Side-chain swaps in a nanobody against a GIY-YIG domain protein

The target is a GIY-YIG domain-containing protein from Hyphomicrobiales: MSRNAQRALRDSYKQTPRKAGIYAIRCPGLNAAWIGTSKDLEKAQNRHWFTLKMGTHHLPALQTAWKNEGETAFEYEILETLDDDLSPLARENALKEKLAAWQVKLNAQIL

The starting nanobody, numbered sequentially along its chain, is: DVQLVESGGGLVQPGGSLRLSCAASESLFHFLTMAWYRQGPGEQRELVAVIGTRGRTTYADSVKGRFTISRDNAKNMVYLLMSNLRPEDTAVYYCNRYLGEPWGQGTQVTVSS

Structure prediction before any mutation:
Amino acid sequence: MSRNAQRALRDSYKQTPRKAGIYAIRCPGLNAAWIGTSKDLEKAQNRHWFTLKMGTHHLPALQTAWKNEGETAFEYEILETLDDDLSPLARENALKEKLAAWQVKLNAQIL
Amino acid sequence: DVQLVESGGGLVQPGGSLRLSCAASESLFHFLTMAWYRQGPGEQRELVAVIGTRGRTTYADSVKGRFTISRDNAKNMVYLLMSNLRPEDTAVYYCNRYLGEPWGQGTQVTVSS
Repeated sequence: MSRNAQRALRDSYKQTPRKAGIYAIRCPGLNAAWIGTSKDLEKAQNRHWFTLKMGTHHLPALQTAWKNEGETAFEYEILETLDDDLSPLARENALKEKLAAWQVKLNAQIL
Repeated sequence: DVQLVESGGGLVQPGGSLRLSCAASESLFHFLTMAWYRQGPGEQRELVAVIGTRGRTTYADSVKGRFTISRDNAKNMVYLLMSNLRPEDTAVYYCNRYLGEPWGQGTQVTVSS
């Protein structure tokens, strides 16, 4: 791959908007929610769904609920997005603060 | 920032029907739990109906059986079909993500003979 092609690929990737924020995995039938943060909310579901399908998710309660209720009982939801113009440090601090607030609001478990 | 535009309100007689629409300008719309709220004169805004990301719905007891919430993820739309309307359904109706901010202008529904 030429240097110009590598640069074009990086620039295309940097121009693709990614939204950071707070998300939830819900099982409405159990009235249960697990929440987390992500720097790329569009991709967070795939990481969790992959490990849940494989039986290797690190949270035993979530993995057990997944096994018992099945994939179709679960929903992925974005709770809040962050402004695009935050510095990396401000973004990290905002994610921590907002996760704590949502945990209280939803009485949720942390992913 | 999700920008929301409600429409479809109006004046209707008791027993009538009305369909509200909500247009969202959000590329992540299919990941949002959406809701309709309403605020009557001198009242606080109250939750009317919720639709989850997979289409699961819930309703306030006061509208259950008369209202239907739905969504079209391809068009970034949420709808509220209101049937058998009563004077107490008179309110400004707002669309939003569940537990979200900020609020749009809403759409006025007035049920009067």

Every structure and every effect on binding here is computed, not measured.

The first candidate is T33A+R97W. The binder's Thr33, in CDR1, lies against the target's Glu77 and hydrogen-bonds to it, while Arg97, in CDR3, hydrogen-bonds to the backbone of the target's Leu79. After these swaps, the binder is predicted to hold on far more loosely than the starting design does. No reliable pose emerges. Lost hydrogen bonds or the bulk of tryptophan could be responsible, but we cannot separate the swaps here.

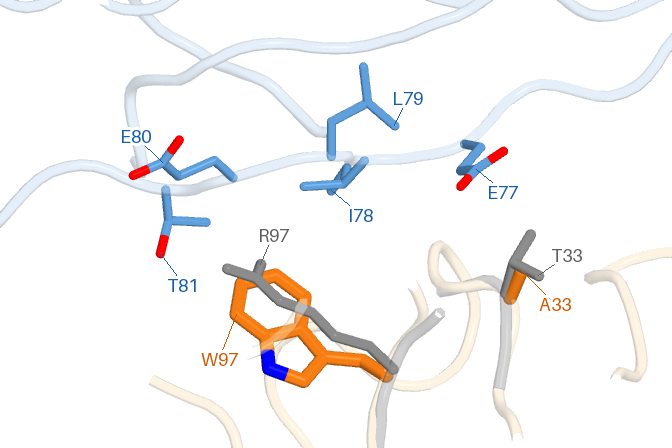
T33A+R97W laid onto the earlier design's pose near Glu77 and Leu79, with old side chains gray, new ones orange and target residues blue. These views use one predicted model apiece and draw its polar contacts as dashes; a bond that most other predictions lack is treated as absent in the text.

Next, T33I replaces the hydroxyl that bonds to the target's Glu77 with hydrocarbon. Put simply, the binder is expected to stick much as before. Ile33 rests against the target's Arg26 and Glu77, and the binder's Leu99 gains a backbone hydrogen bond to Lys105, while the binder's Thr53 and Leu99 lose touch with Glu77 and Trp102, respectively. The threonine's hydrogen bond seems replaceable, but the starting sequence remains the working design.

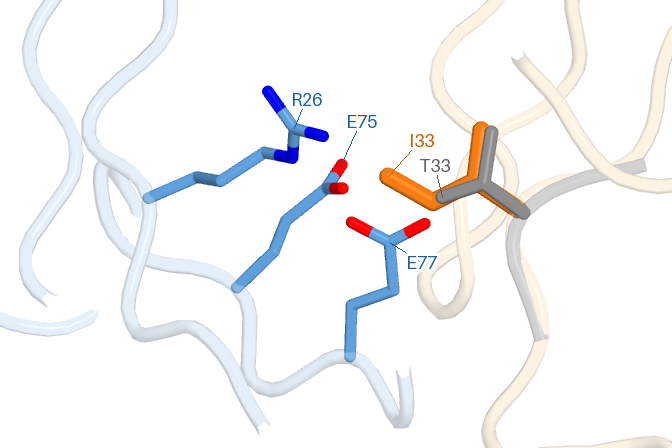
T33I beside the target's Arg26, Glu75 and Glu77.

L28I+F31A alters two CDR1 residues. Leu28 touches the target's Lys19, Glu42 and Ile78, while Phe31 lies against Glu42, Tyr76 and Ile78 and makes a backbone-to-backbone hydrogen bond with Ile78. So here's the deal with this variant: its predicted binding is far worse. It has no trustworthy pose. Removing the ring and reshaping the leucine plausibly uncovers the hydrophobic patch around Ile78, though either swap could dominate.

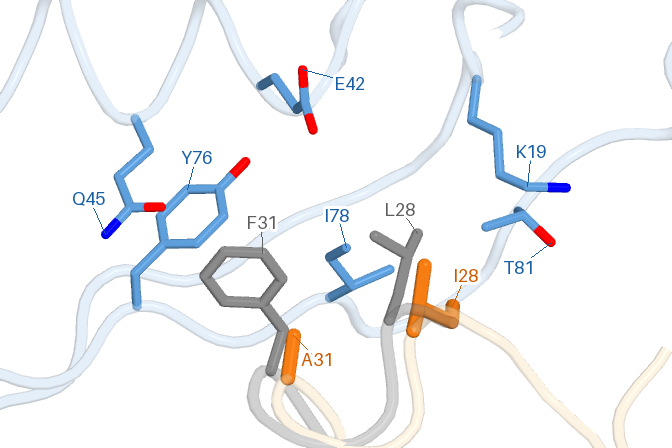
L28I+F31A near the target's Lys19, Glu42, Tyr76 and Ile78.

F31V+T53S trims the same phenylalanine along with Thr53 in CDR2, which hydrogen-bonds to the backbone of the target's Tyr76 and leans on Glu77. The modelled grip is far looser than the working design's, and the binder cannot be placed with confidence. Serine keeps a hydroxyl and valine stays hydrophobic, so the missing volume may be what matters.

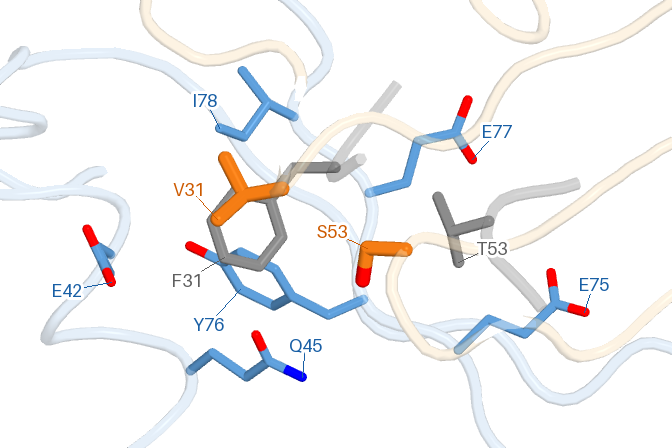
F31V+T53S near the target's Glu42, Tyr76, Glu77 and Ile78.

F31K+T53W revisits those two binder positions along the target's Tyr76 to Ile78 strand. In short, the pair is predicted to make the binder stick far less tightly. Again there is no dependable pose. Lysine brings charge to a partly hydrophobic site, and tryptophan puts a large ring where a small hydroxyl met the backbone. Phe31 is lost in all three of these paired candidates, which suggests it matters without proving it.

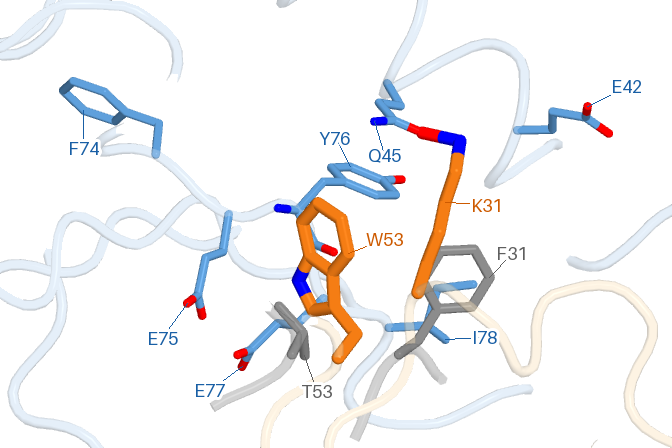
F31K+T53W near the target's Glu42, Tyr76, Glu77 and Ile78.

T33H puts an imidazole in place of the threonine bonded to the target's Glu77. This variant comes out binding worse in the prediction. His33 reaches the target's Arg26, Glu75 and Glu77 and hydrogen-bonds to Glu75, but the binder's Thr53 loses its contact with Glu77. The ring may be awkward to accommodate despite the partners it finds.

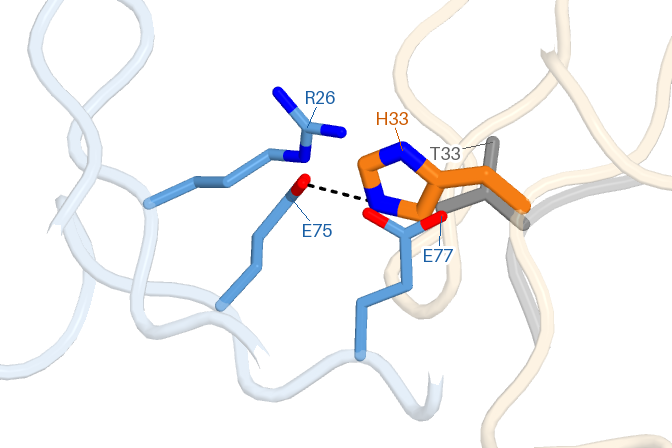
T33H among the target's Arg26, Glu75 and Glu77.

T33L tries another aliphatic side chain at that Glu77 contact. After T33L, the binder is predicted to hold on more loosely than the working design does. Leu33 touches the same target residues as isoleucine did, with the same gain at the binder's Leu99 and the same loss at Thr53, so the contacts do not explain the difference. Perhaps the site tolerates bulk close to the backbone better than bulk farther out.

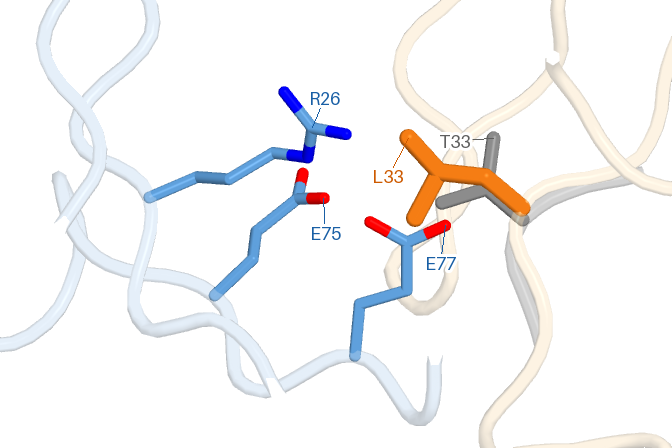
T33L beside the target's Arg26, Glu75 and Glu77.

R56K changes a CDR2 arginine that rests on the target's Pro28. Put simply, the swap is expected to weaken binding. Lys56 keeps the charge but finds no lasting contact, which suggests that lying against the proline counts for more than being positive.

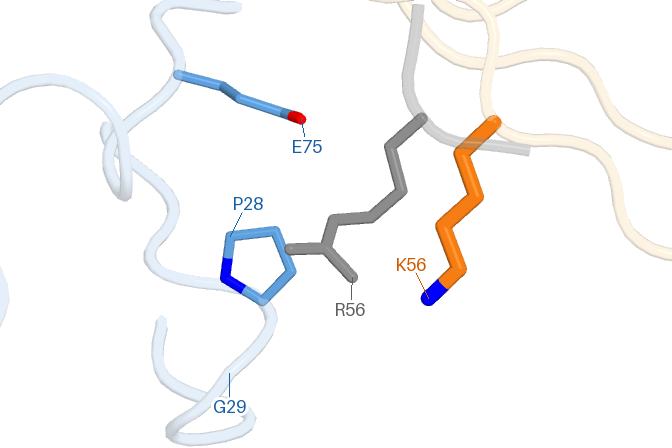
R56K near the target's Pro28 and Glu75.

T33A+G52R shortens the threonine at the target's Glu77 and adds a side chain to Gly52 in CDR2, which only grazes Glu75. Here's the deal with this pair: it is predicted to bind better, and it becomes the working design. Ala33 still touches Glu77, and Arg52 forms a salt bridge with that glutamate, although it also sits near the like charge of the target's Arg26. Arginine probably fills space that glycine left empty, perhaps helped by a smaller neighbor, but neither swap is tested alone. Alanine at 33 is evidently compatible with a good modelled interface, which shifts suspicion in the first candidate toward R97W.

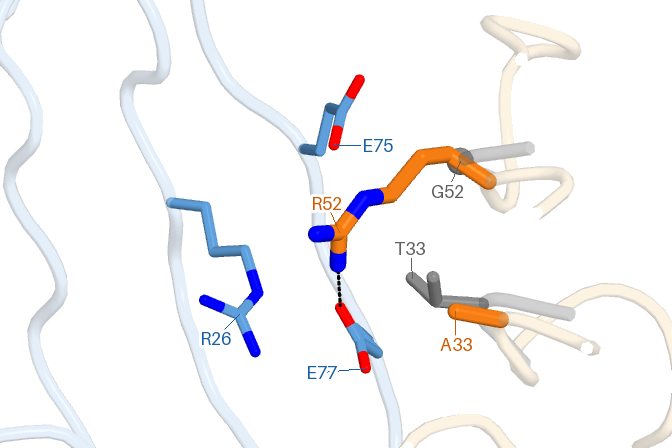
T33A+G52R facing the target's Arg26, Glu75 and Glu77.

E26L removes the CDR1 glutamate that forms a salt bridge with the target's Lys19. After this swap, the binder is predicted to hold on about as tightly as the working design, which stays unchanged. Leu26 makes no persistent contact. The bridge apparently adds little, as is common for charge pairs exposed to water.

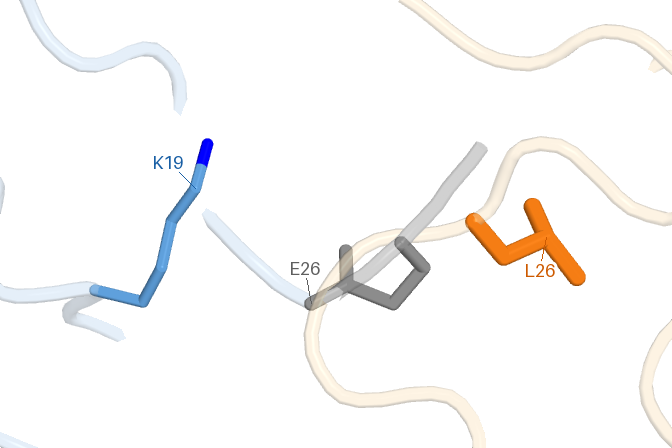
E26L near the target's Lys19.

R97S shortens the CDR3 arginine that reaches the backbone of the target's Leu79. Simply put, the binder is expected to stick less tightly. Ser97 has no stable partner, the binder's Ala33 loses touch with Glu77, and its Thr53 loses the hydrogen bond to Tyr76. Arginine's long reach seems to help seat the binder along this whole stretch of the target.

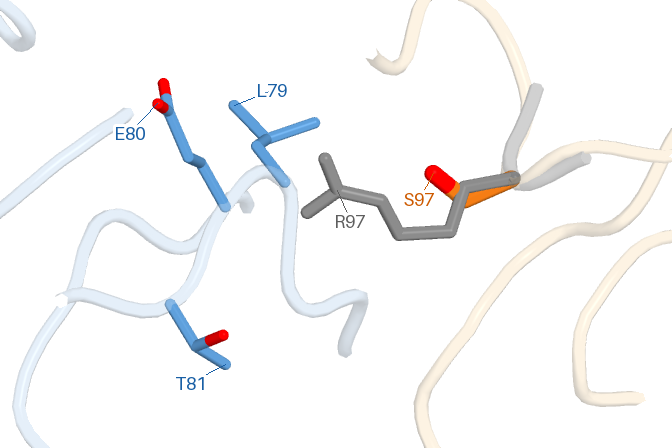
R97S near the target's Leu79, Glu80 and Thr81.

E26Q replaces the binder's partner for Lys19 with its neutral amide. For this variant, predicted binding is about the same, and the swap is not kept. Gln26 only brushes the target's Thr81. Like leucine, it suggests that the charge here is dispensable.

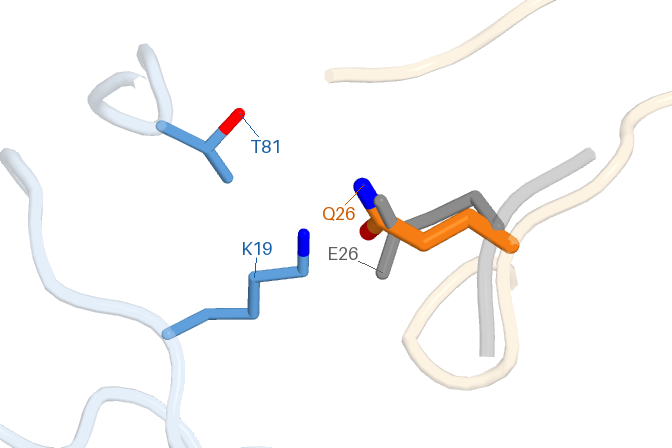
E26Q near the target's Lys19 and Thr81.

R56M returns to the binder's Arg56, which in the working design both rests on the target's Pro28 and forms a salt bridge with Glu75. The modelled hold is about as tight as before, so arginine stays. Met56 keeps the proline contact, although the salt bridge goes, as does the hydrogen bond from the binder's Thr53 to Tyr76. Taken with lysine in the earlier background, this points to covering Pro28 as the position's main job.

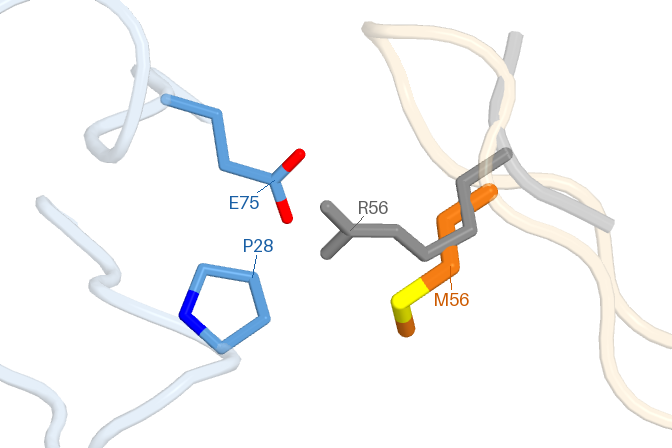
R56M near the target's Pro28 and Glu75.

L99R alters a CDR3 leucine that now lies against Trp102 and makes a backbone hydrogen bond to Lys105, both on a target helix. Put simply, the binder is predicted to stick much as it did, and the swap is left behind. Arg99 lies against both residues without that hydrogen bond, and the binder's Arg56 ends up near the like-charged Arg26 of the target. Arginine's long aliphatic stem can probably stand in for leucine.

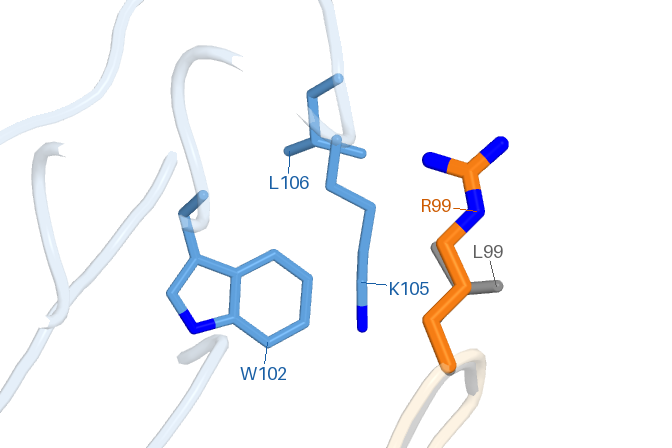
L99R beside the target's Trp102, Lys105 and Leu106.

L28F enlarges the CDR1 leucine nestled among the target's Lys19, Glu42 and Ile78. Here the predicted binding is worse. Phe28 keeps those neighbors and adds Thr81, and the binder's Ser27 gains a hydrogen bond to Glu42, while its Glu26 loses the bridge to Lys19. Since that bridge looks dispensable, the contacts offer little explanation, and the ring may simply fit less comfortably.

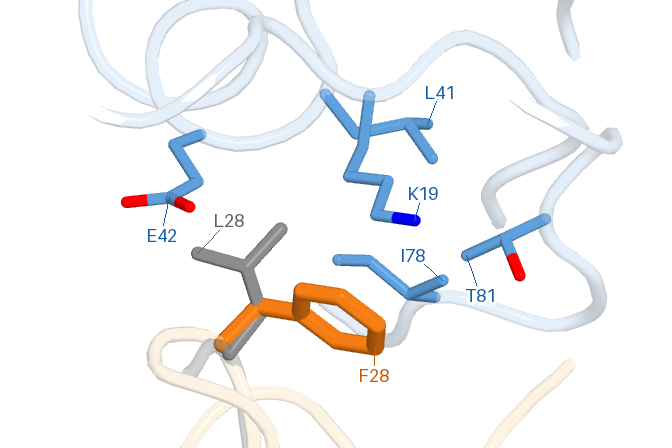
L28F among the target's Lys19, Glu42, Ile78 and Thr81.

L99I moves the branch in the leucine that meets the target's Trp102 and Lys105. After L99I, the binder is expected to hold on more loosely than the working design does. Ile99 touches both residues but lacks the backbone hydrogen bond. Arginine lacked it too without a penalty, so the likelier cause is branching right beside the backbone, which neither leucine nor arginine has.

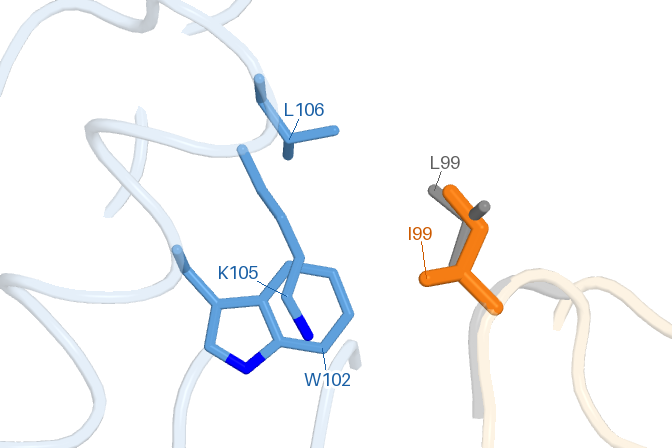
L99I beside the target's Trp102, Lys105 and Leu106.

R52Y replaces the CDR2 arginine that pairs with the target's Glu77 while sitting close to Arg26. In short, the swap is predicted to make the binder stick more tightly, and it enters the working design. Tyr52 lies against Arg26, the bridge to Glu77 is gone, and the binder's Glu26 also loses its bridge to Lys19. An aromatic ring is a natural partner for arginine, so trading repulsion for packing probably outweighs the lost charge pairs.

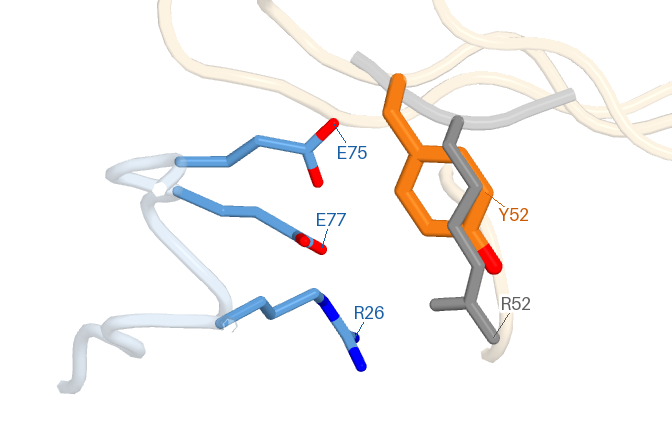
R52Y facing the target's Arg26, Glu75 and Glu77.

The best design overall differs from the start by T33A+G52Y, with far better predicted binding and a confidently modelled interface: DVQLVESGGGLVQPGGSLRLSCAASESLFHFLAMAWYRQGPGEQRELVAVIYTRGRTTYADSVKGRFTISRDNAKNMVYLLMSNLRPEDTAVYYCNRYLGEPWGQGTQVTVSS

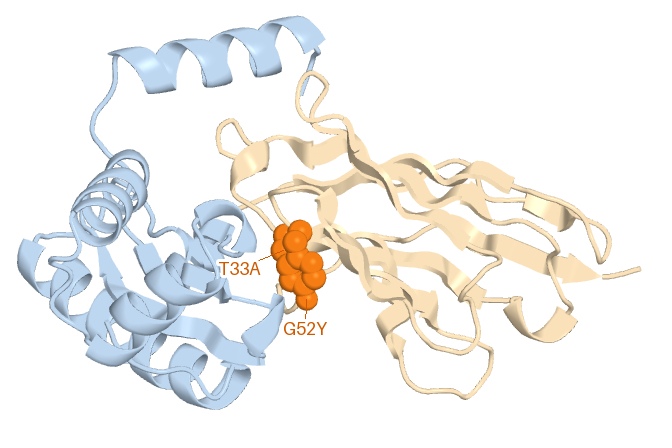
The whole final complex, with the target pale blue, the binder pale orange and the side chains that differ from the start as orange spheres.

The predictions favor a binder that follows the target's strand from Glu75 to Leu79. Leu28, Phe31 and Leu32 cover the target's Ile78, while Phe31, Thr53 and Arg97 hydrogen-bond to the strand's backbone. Keep leucine over phenylalanine at 28 and arginine over serine at 97. Phe31 and Thr53 also look worth keeping, though they were only changed in paired swaps. Facing the target's Arg26 and Glu77, the preferred combination is tyrosine at 52 with a small alanine at 33, where histidine and leucine fare worse than the original threonine.

Around that core, position 56 wants a side chain that stays on the target's Pro28, such as arginine or methionine but not lysine. Position 99 accepts leucine or arginine against Trp102 and Lys105 and disfavors isoleucine, while position 26 is permissive. Across this surface, the predictions favor well-fitted side chains over salt bridges or extra contacts for their own sake.